Side-chain swaps in a minibinder against a Rieske domain-containing protein

The target is a Rieske domain-containing protein from Alphaproteobacteria.

Target sequence: MSECYVCKVEELADGDVRIVKESGIEIGVIHQGGAYYAYQNLCPHQGGPACEGLRLPQVVDVIGEGGLFVGQRFDEADMHIVCPWHGYEYHLTSGEHVCNAALKLRKFEVSTRDGGIYVHV

Starting binder sequence: SREMKRRQIATALKFLLAKLKEIRRAYLSGKLSREQTRRMISRIMMKLEYARRLMRKYGIDLEEYVRAVERMYEEVRREASR

Here is the predicted structure of the unmutated complex.
């Protein structure tokens, strides 16, 4: 396992992604909701650059008294990475496809140290 | 970068439009009920609002895409209200 410097913490704002190359693979390092995530920039569907896609929150139905539909809300604890090629969606926290857990992005660990962001490959 | 963010949002808006078209087809072919259709297109519009929030945050103008999504939404909404 090797450690790869990505950038300074202030250089990757919340909501942004930085693509880095290490050992012949592209890794997307994502800052979202105060946390960092890292995945191979390779969609298991057909090879698209998954990490370059927007993150969108799950929308959930709000069911009230008597089972009545009363509206919808965002669940920002369940953000999805949306692959730009075919719109396949992966849970940000796990990398698993939202409808098929057998499809998943390859995950890497991220750390911060001395004001820098590092990914562990 | 702002350009990457613009591409990300533009691509997401295109998928929202495509999804509305799929929902419309499913409704018109009898695969979705009126109520299912209304909930599904409402969910798409929630995602549009999130994208608009990001557009405001980053100073990005993609109103052409937003209007395309809104136009399709209104078409499906009208059909599902008849």
């Amino acid at each position: 396992m090797s450690e790869c410097y990505v950038c300074k913490v202030e250089e990757l704002a919340d909501g942004d992604v930085r693509i880095v190359k290490e050992s012949g693979i592209e890794i997307g390092v994502i800052h979202q909701g105060g946390a960092y995530y890292a995945y191979q920039n390779l969609c298991p569907h057909q090879g698209g650059p998954a990490c370059e896609g927007l993150r969108l929150p799950q929308v959930v139905d709000v069911i009230g008294e008597g089972g009545l539909f009363v509206g919808q809300r965002f669940d920002e604890a369940d953000m999805h990475i949306v692959c730009p090629w075919h719109g396949y969606e992966y849970h940000l926290t796990s990398g698993e496809h939202v409808c098929n857990a057998a499809l998943k992005l390859r995950k890497f660990e991220v750390s911060t140290r001395d004001g820098g962001i590092y990914v562990h490959v | 970068s702002r350009e990457m963010k613009r591409r990300q949002i533009a691509t997401a808006l295109k998928f929202l439009l495509a999804k509305l078209k799929e929902i419309r087809r499913a409704y018109l072919s009898g695969k979705l009920s009126r109520e299912q259709t209304r909930r599904m297109i409402s969910r798409i519009m929630m995602k549009l609002e999130y994208a608009r929030r990001l557009m405001r945050k980053y100073g990005i103008d993609l109103e052409e895409y937003v209007r395309a999504v809104e136009r399709m939404y209104e078409e499906v909404r009208r059909e599902a209200s008849r």

Every structure, and every gain, loss or tie in binding, is computed rather than measured.

The first variant is Ile9Val+Thr11Pro, in the binder's helix 1, where Ile9 rests on target Leu54 and Thr11 on target Pro84. Applied to the starting design, which is the parent sequence, the pair is predicted to be binding-neutral. Both new residues keep those contacts, suggesting some tolerance here, although binder Gln8 loses a hydrogen bond. The parent sequence stays.

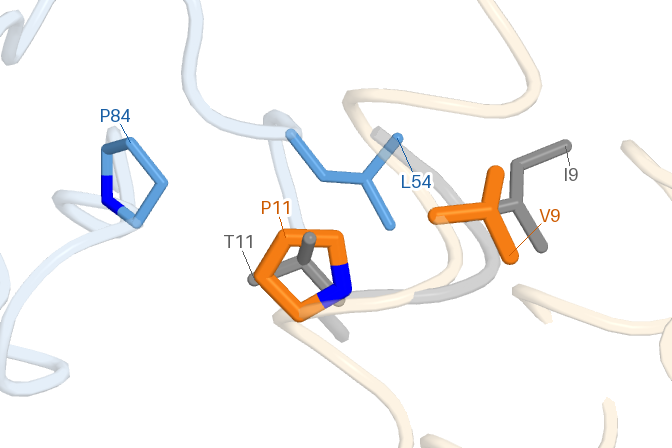
Ile9Val+Thr11Pro beside target Leu54 and Pro84, with old side chains in gray, new ones in orange and target residues in blue. Throughout, dashed lines are the polar contacts of just the one model drawn; the text follows the consensus of the predictions, so the two can differ.

Next is Phe15Val+Arg43Lys+Glu64Gly. Phe15 lies along target Pro84 to Gly87, Arg43 in helix 2 meets target Val59, Asp61 and Gln72, and Glu64 in helix 3 makes no lasting contact. The computed outcome is a more stable complex. Val15 keeps Pro84 and Gly87, and Lys43 gives up the Asp61 salt bridge. Binder Lys19 now hydrogen-bonds to the target's Gly87 backbone and pairs with Glu89. Removing the ring may let Lys19 approach, though no swap is isolated. This becomes the parent sequence.

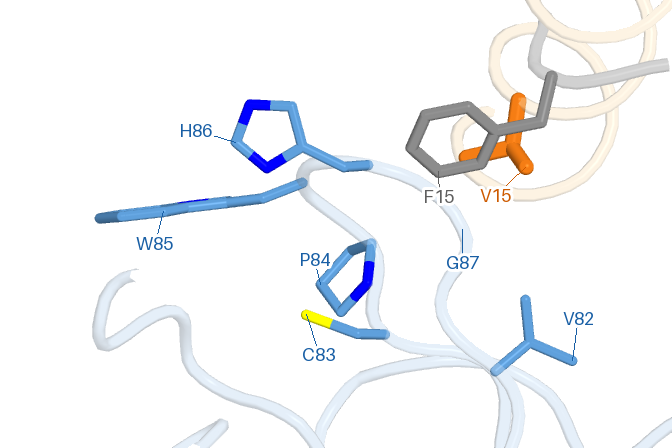
Phe15Val beside target Val82 through Gly87.

Lys19Ile+Lys43Pro+Lys47Ala replaces three lysines. Lys19 and Lys47, from helices 1 and 2, both pair with target Glu89, while Lys43 contacts target Val59 and Gln72. Where these swaps are made, predicted affinity falls sharply. Ile19 leaves the interface, and Pro43 and Ala47 only graze it. Glu89 loses both positive partners and proline may distort helix 2, either of which could explain the fall. The variant is dropped.

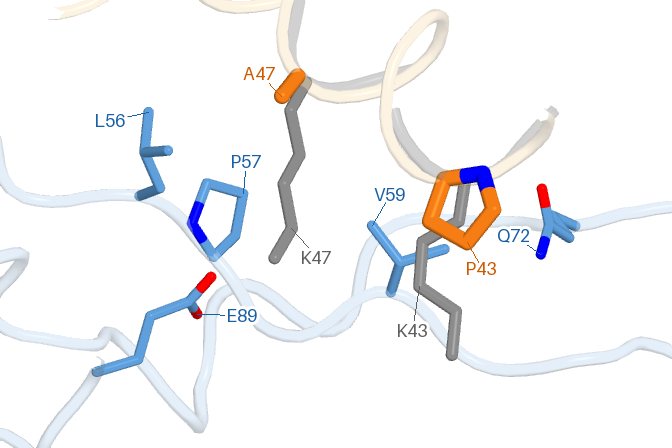
Lys47Ala and Lys43Pro near target Leu56, Val59, Gln72 and Glu89.

Arg39Leu+Tyr50Phe alters helix 2. Arg39 pairs with target Asp61, leans on Phe69 and hydrogen-bonds to Gln72 through backbone, while Tyr50 sits against target Leu56, Pro57, Phe74 and Met79. Per the model, the pair probably lowers affinity. Phe50 keeps the tyrosine's contacts, but Leu39 keeps only Phe69. Lost polar contacts at 39 are the likelier cause, though the missing hydroxyl at 50 may contribute. The parent sequence stays.

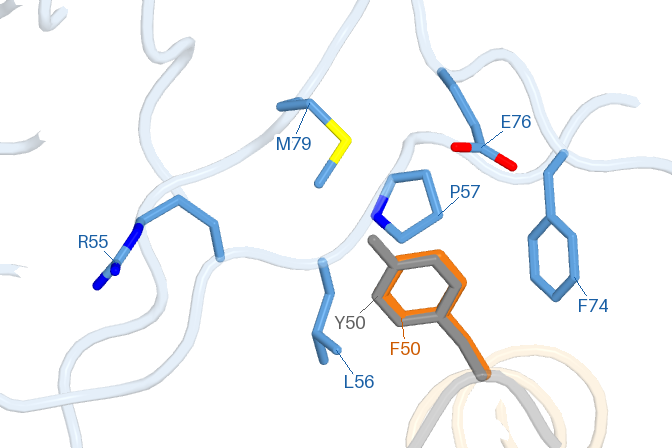
Tyr50Phe among target Leu56, Pro57, Phe74 and Met79.

In Lys5Arg+Gln8Glu+Lys47Val, the outgoing Lys5 engages target Asp16 and the Gly15 backbone, Gln8 bonds to the target's Glu52 backbone, and Lys47 spans target Leu56, Val59 and Glu89. Within the binder, these changes greatly decrease predicted affinity. Arg5 preserves the lysine's interactions, but Glu8 trades its hydrogen bond for contact with Leu54, and Val47 reaches only Leu56. A short, uncharged residue at 47 is again suspect, as is an acid near Glu52. None is kept.

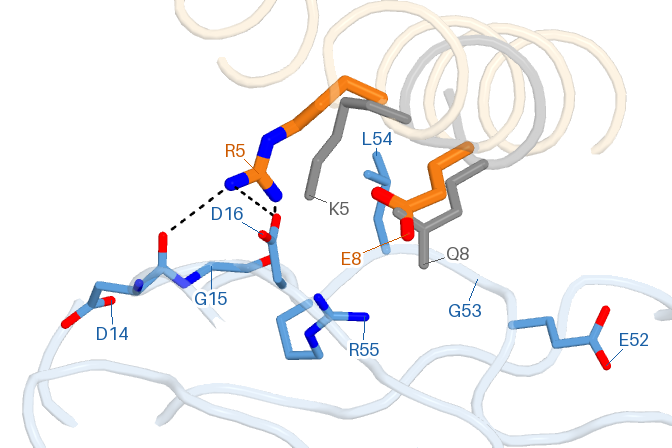
Lys5Arg and Gln8Glu near target Gly15, Asp16, Glu52 and Leu54.

Thr11Asp+Ala12Gly changes helix 1 neighbors that touch target Pro84 and Leu54, respectively. With the parent sequence as the baseline, the pair raises predicted affinity. Asp11 stays on Pro84, Gly12 only skims Leu54, and binder Val15 adds target Val82. Losing the methyl group may let the helix settle differently, but several contacts also disappear, so the gain is not clearly explained. Both swaps enter the parent sequence.

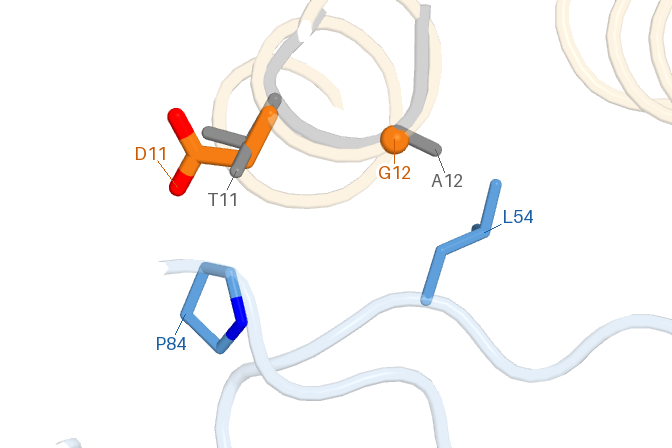
Thr11Asp and Ala12Gly beside target Pro84 and Leu54.

Arg7Gln+Tyr50Ser combines a helix 1 residue that has no regular target partner with the tyrosine on target Leu56, Pro57, Phe74 and Met79. Applied to the parent sequence, it strongly disfavors binding in the model. Gln7 also stays clear of the target, while Ser50 loses Leu56 and Met79. Serine is probably too small to cover this hydrophobic patch. The variant is set aside.

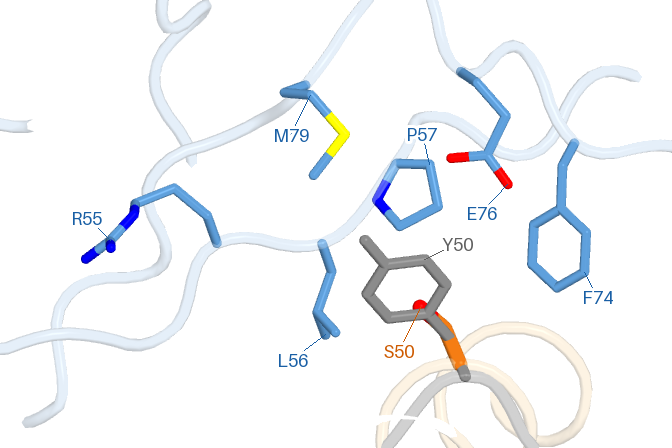
Tyr50Ser facing target Leu56, Pro57, Phe74 and Met79.

Glu35Leu+Lys43Arg+Arg53Asn runs along helix 2. Glu35 and Arg53 only brush target Phe69 and Phe74, respectively, and Lys43 currently meets target Val59, Gln72 and Asp61. The computed outcome is a complex of about the same stability. Leu35 and Asn53 make no lasting contact. Arg43 holds the Asp61 salt bridge while binder Arg39 loses its own, so one positive partner may suffice here. The parent sequence stays.

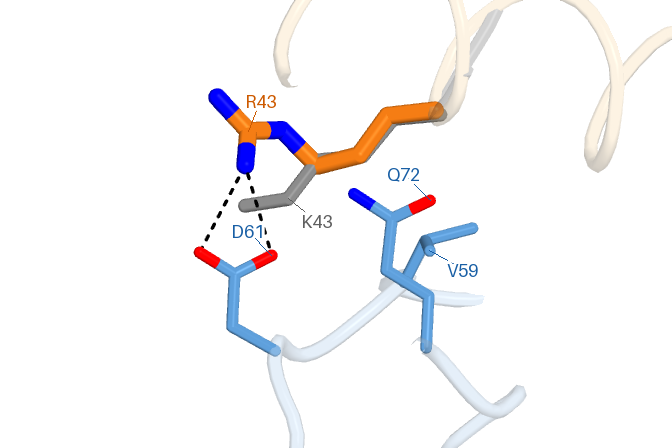
Lys43Arg beside target Val59, Asp61 and Gln72.

Arg7His+Glu35His replaces Arg7, which is out of contact, and Glu35, at the edge of target Phe69. Where these swaps are made, predicted affinity is preserved. Neither histidine engages the target, consistent with both positions lying outside the main interface. Neither is carried forward.

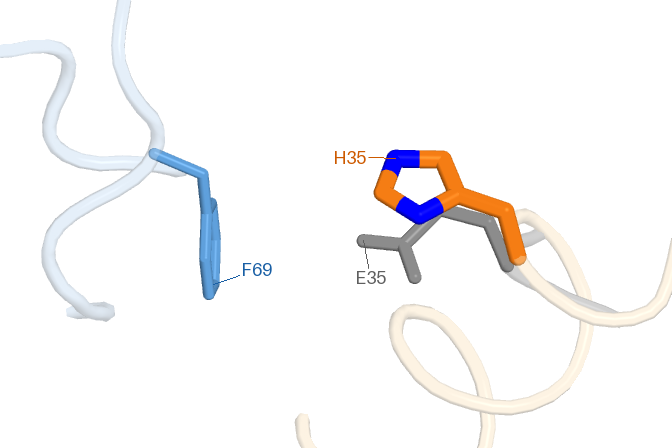
Glu35His near target Phe69.

Glu35Tyr+Arg39Thr+Ala51Trp also falls in helix 2. Glu35 skirts target Phe69, Arg39 engages target Asp61, Phe69 and Gln72, and Ala51 has no partner. Per the model, the combination probably lowers affinity a great deal. Tyr35 reaches Phe69 and Trp51 meets target Leu54 and Leu56, but Thr39 hardly reaches anything, and binder Lys19 loses its hydrogen bond to Gly87. The added rings may shift the binder, and seem not to make up for the arginine. The variant is dropped.

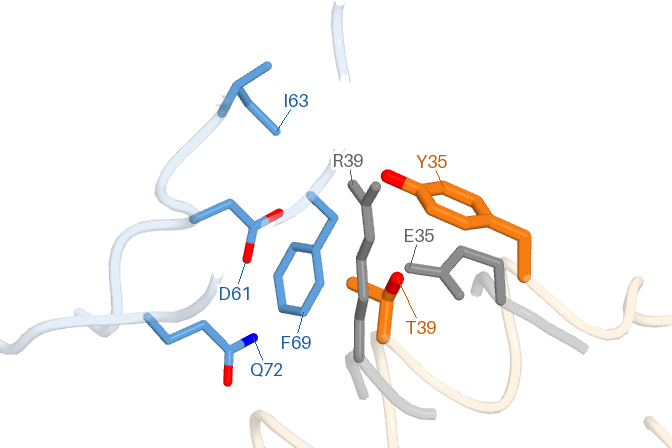
Arg39Thr and Glu35Tyr near target Asp61, Phe69 and Gln72.

Lys19Ile+Arg39Leu+Tyr50Glu changes the residues that hold target Glu89, Asp61 and the patch around Phe74, respectively. Within the binder, these swaps greatly decrease predicted affinity. The model cannot place the variant reliably, so its contacts are unknown. Removing two salt bridges while presenting a charge to a hydrophobic surface is a plausible cause. The parent sequence stays.

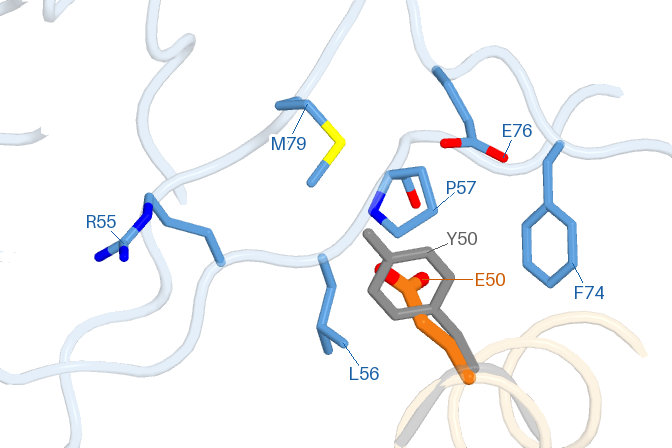
Tyr50Glu, laid onto the parent sequence's pose, near target Leu56, Pro57, Phe74 and Met79.

Lys5Glu+Val15Ile+Leu16Arg lies in helix 1. Lys5 engages target Gly15 and Asp16, Val15 rests on target Val82, Pro84 and Gly87, and Leu16 grazes target Leu56. Against the parent sequence, the variant lowers predicted affinity. Glu5 puts a negative charge beside Asp16, and Ile15 keeps only Gly87. Arg16 pairs with target Glu89 and new hydrogen bonds form elsewhere, but these may not offset the charge reversal. None of the swaps is kept.

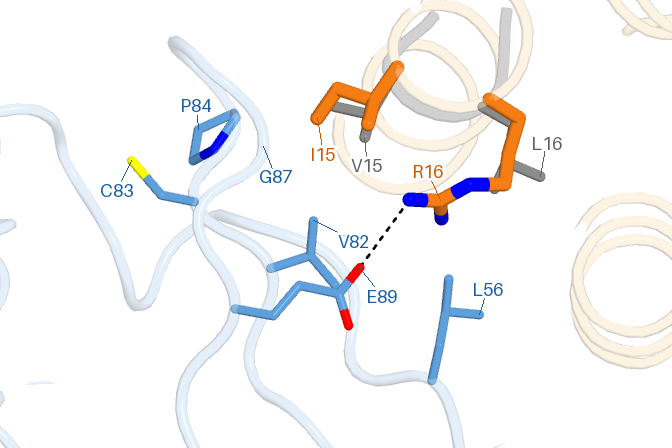
Val15Ile and Leu16Arg near target Leu56, Val82, Pro84, Gly87 and Glu89.

Lys47Glu+Leu54Phe replaces the lysine on target Leu56, Val59 and Glu89, along with a helix 2 leucine that lightly touches the target's own Leu54. Applied to the parent sequence, the pair is predicted to disfavor binding. Binder Phe54 makes firmer contact with that leucine, but Glu47 loses Val59 and faces Glu89 with a like charge. Repulsion in place of a salt bridge probably outweighs the extra packing. The parent sequence stays.

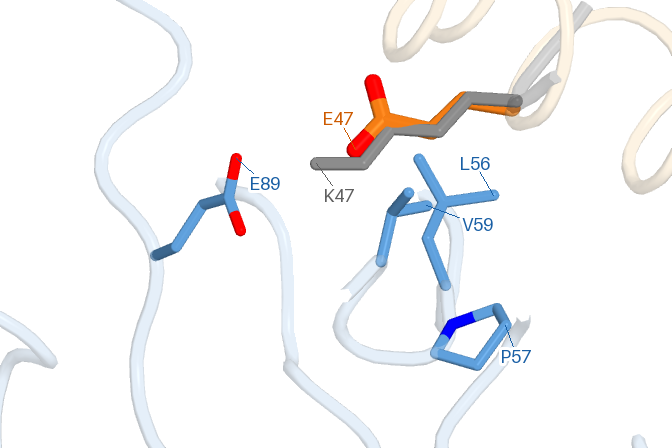
Lys47Glu near target Leu56, Val59 and Glu89.

Val15Tyr+Arg39His+Lys47Arg revisits Val15 on target Val82, Pro84 and Gly87, Arg39 on target Asp61, and Lys47 on target Glu89. The computed outcome leaves the complex about as stable as before. Tyr15 hydrogen-bonds to Glu89, and His39 to Asp61. Arg47 keeps the salt bridge and adds hydrogen bonds to target His80 and the Pro57 backbone. Binder Lys19 and Lys43 lose their salt bridges, so gains and losses may cancel. The variant is not adopted.

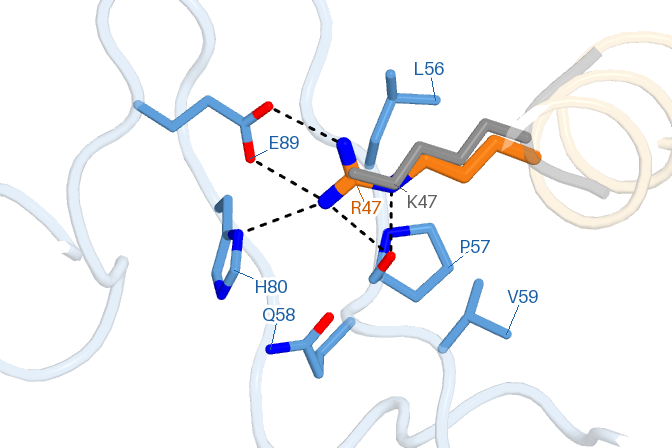
Lys47Arg among target Leu56, Pro57, His80 and Glu89.

Ser42Arg+Arg53Met replaces a helix 2 serine that hydrogen-bonds to target Gln72 and an arginine at the fringe of target Phe74. Where these swaps are made, predicted affinity holds steady. Arg42 only brushes Gln72 and Met53 has no partner, which suggests the serine's hydrogen bond contributes little. The parent sequence stays.

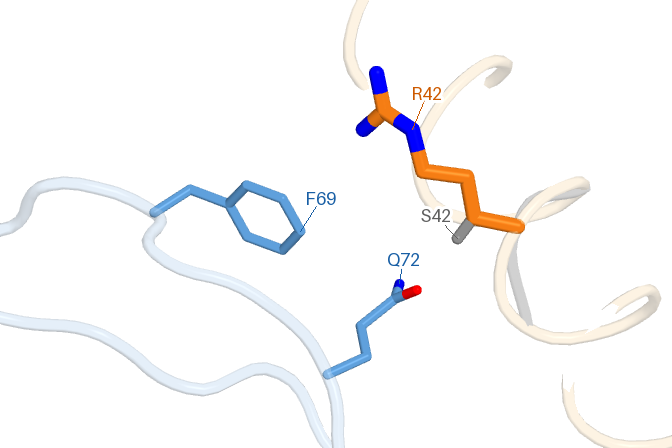
Ser42Arg near target Phe69 and Gln72.

Ile9Leu+Val15Ile changes Ile9, now only just touching target Leu54, and Val15, on target Val82, Pro84 and Gly87. Per the model, the pair probably does not alter affinity. Leu9 sits against Leu54, and Ile15 exchanges Val82 for His86. Isoleucine appears acceptable at 15, which points to Lys5Glu or Leu16Arg in the earlier loss. Neither swap is carried forward.

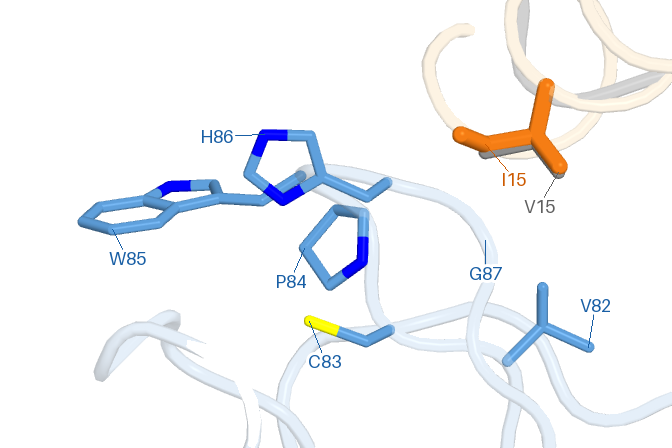
Val15Ile beside target Val82 through Gly87.

In Gly12Arg+Arg39Tyr+Tyr50His, the outgoing Gly12 skims target Leu54, Arg39 pairs with target Asp61, and Tyr50 covers the target patch that includes Met79. Within the binder, these changes sharply decrease predicted affinity. Arg12 bonds to the backbone of target Leu54 and Arg55, but binder Asp11 and Val15 both lose target Pro84. Tyr39 hydrogen-bonds to Asp61, and His50 loses Met79. Bulk at 12 may displace helix 1, and histidine may be too small and polar at 50, but their shares cannot be separated. The variant is dropped.

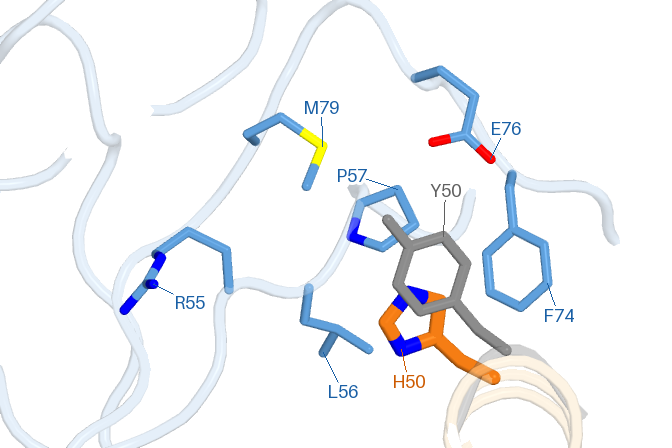
Tyr50His facing target Leu56, Pro57, Phe74 and Met79.

Met4Phe+Arg7Lys sits early in helix 1, where Met4 leans on target Val17 and Arg7 has no partner. Relative to the parent sequence, the pair keeps predicted affinity at baseline. Phe4 retains Val17 and adds target Glu52, while Lys7 stays out of contact. Extra contact at this edge seems to be worth little. The parent sequence stays.

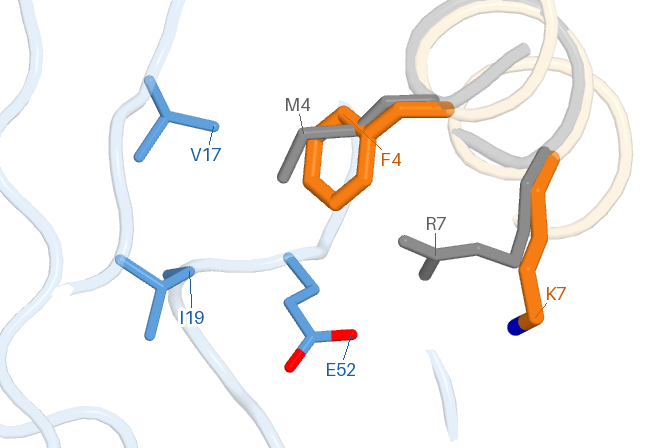
Met4Phe and Arg7Lys near target Val17, Ile19 and Glu52.

Ser42Gly+Ser81Ala replaces the serine bonded to target Gln72 and a helix 3 serine outside the interface. Applied to the parent sequence, the pair is binding-neutral in the model. Gly42 loses the hydrogen bond and Ala81 touches nothing on the target, while binder Lys43 exchanges its Asp61 salt bridge for a backbone bond to Gln72. The serine at 42 again looks dispensable. Neither swap is kept.

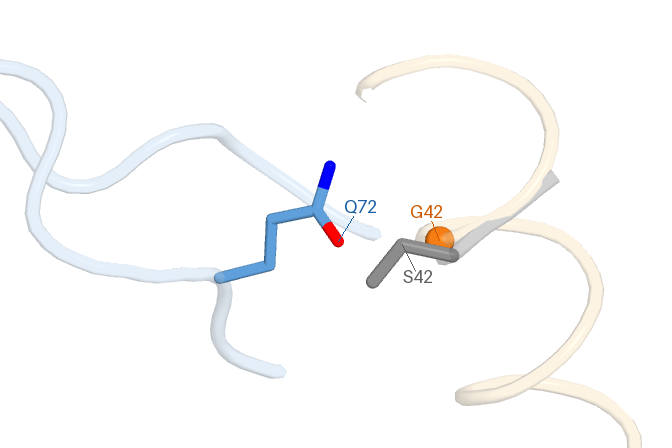
Ser42Gly beside target Gln72.

The best design overall carries Thr11Asp+Ala12Gly+Phe15Val+Arg43Lys+Glu64Gly. It is predicted to bind better than the starting design, and its interface is modelled with confidence.

Final binder sequence: SREMKRRQIADGLKVLLAKLKEIRRAYLSGKLSREQTRRMISKIMMKLEYARRLMRKYGIDLEGYVRAVERMYEEVRREASR

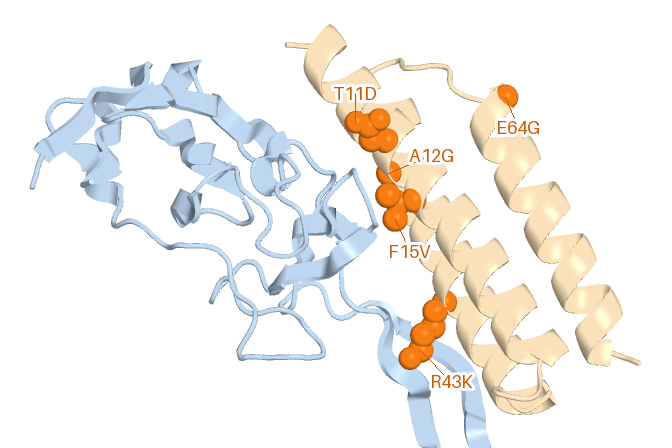
The final complex, with the target in pale blue, the binder in pale orange and side chains that differ from the start as orange spheres.

Against this target, the predictions favor hydrophobic contact surrounded by positive charge. Binder position 50 appears to need a large aromatic side chain over target Leu56, Pro57, Phe74 and Met79, and every variant that replaces its tyrosine fares worse, although always with other swaps present. Binder Met46 lies nearby on target Val59 and Gln72 to Phe74, but is untested. The favored partners for the target's acids are long and basic: Lys5 for Asp16, Arg39 and lysine or arginine at 43 for Asp61, and Lys19 and lysine or arginine at 47 for Glu89. Histidine at 39 is tolerated alongside Tyr15 and Arg47.

In helix 1, the predicted gains come with Val15, Asp11 and Gly12, though none is tested alone and position 15 also accepts larger residues. Binder positions 7, 35, 42 and 53 appear permissive. The predictions argue against acids at 5 or 47, uncharged aliphatic residues at 19, 39 or 47, and small or charged residues at 50, and less clearly against proline at 43 and bulk at 12 or 51. New peripheral contacts generally fail to make up for losses at the charged and aromatic positions.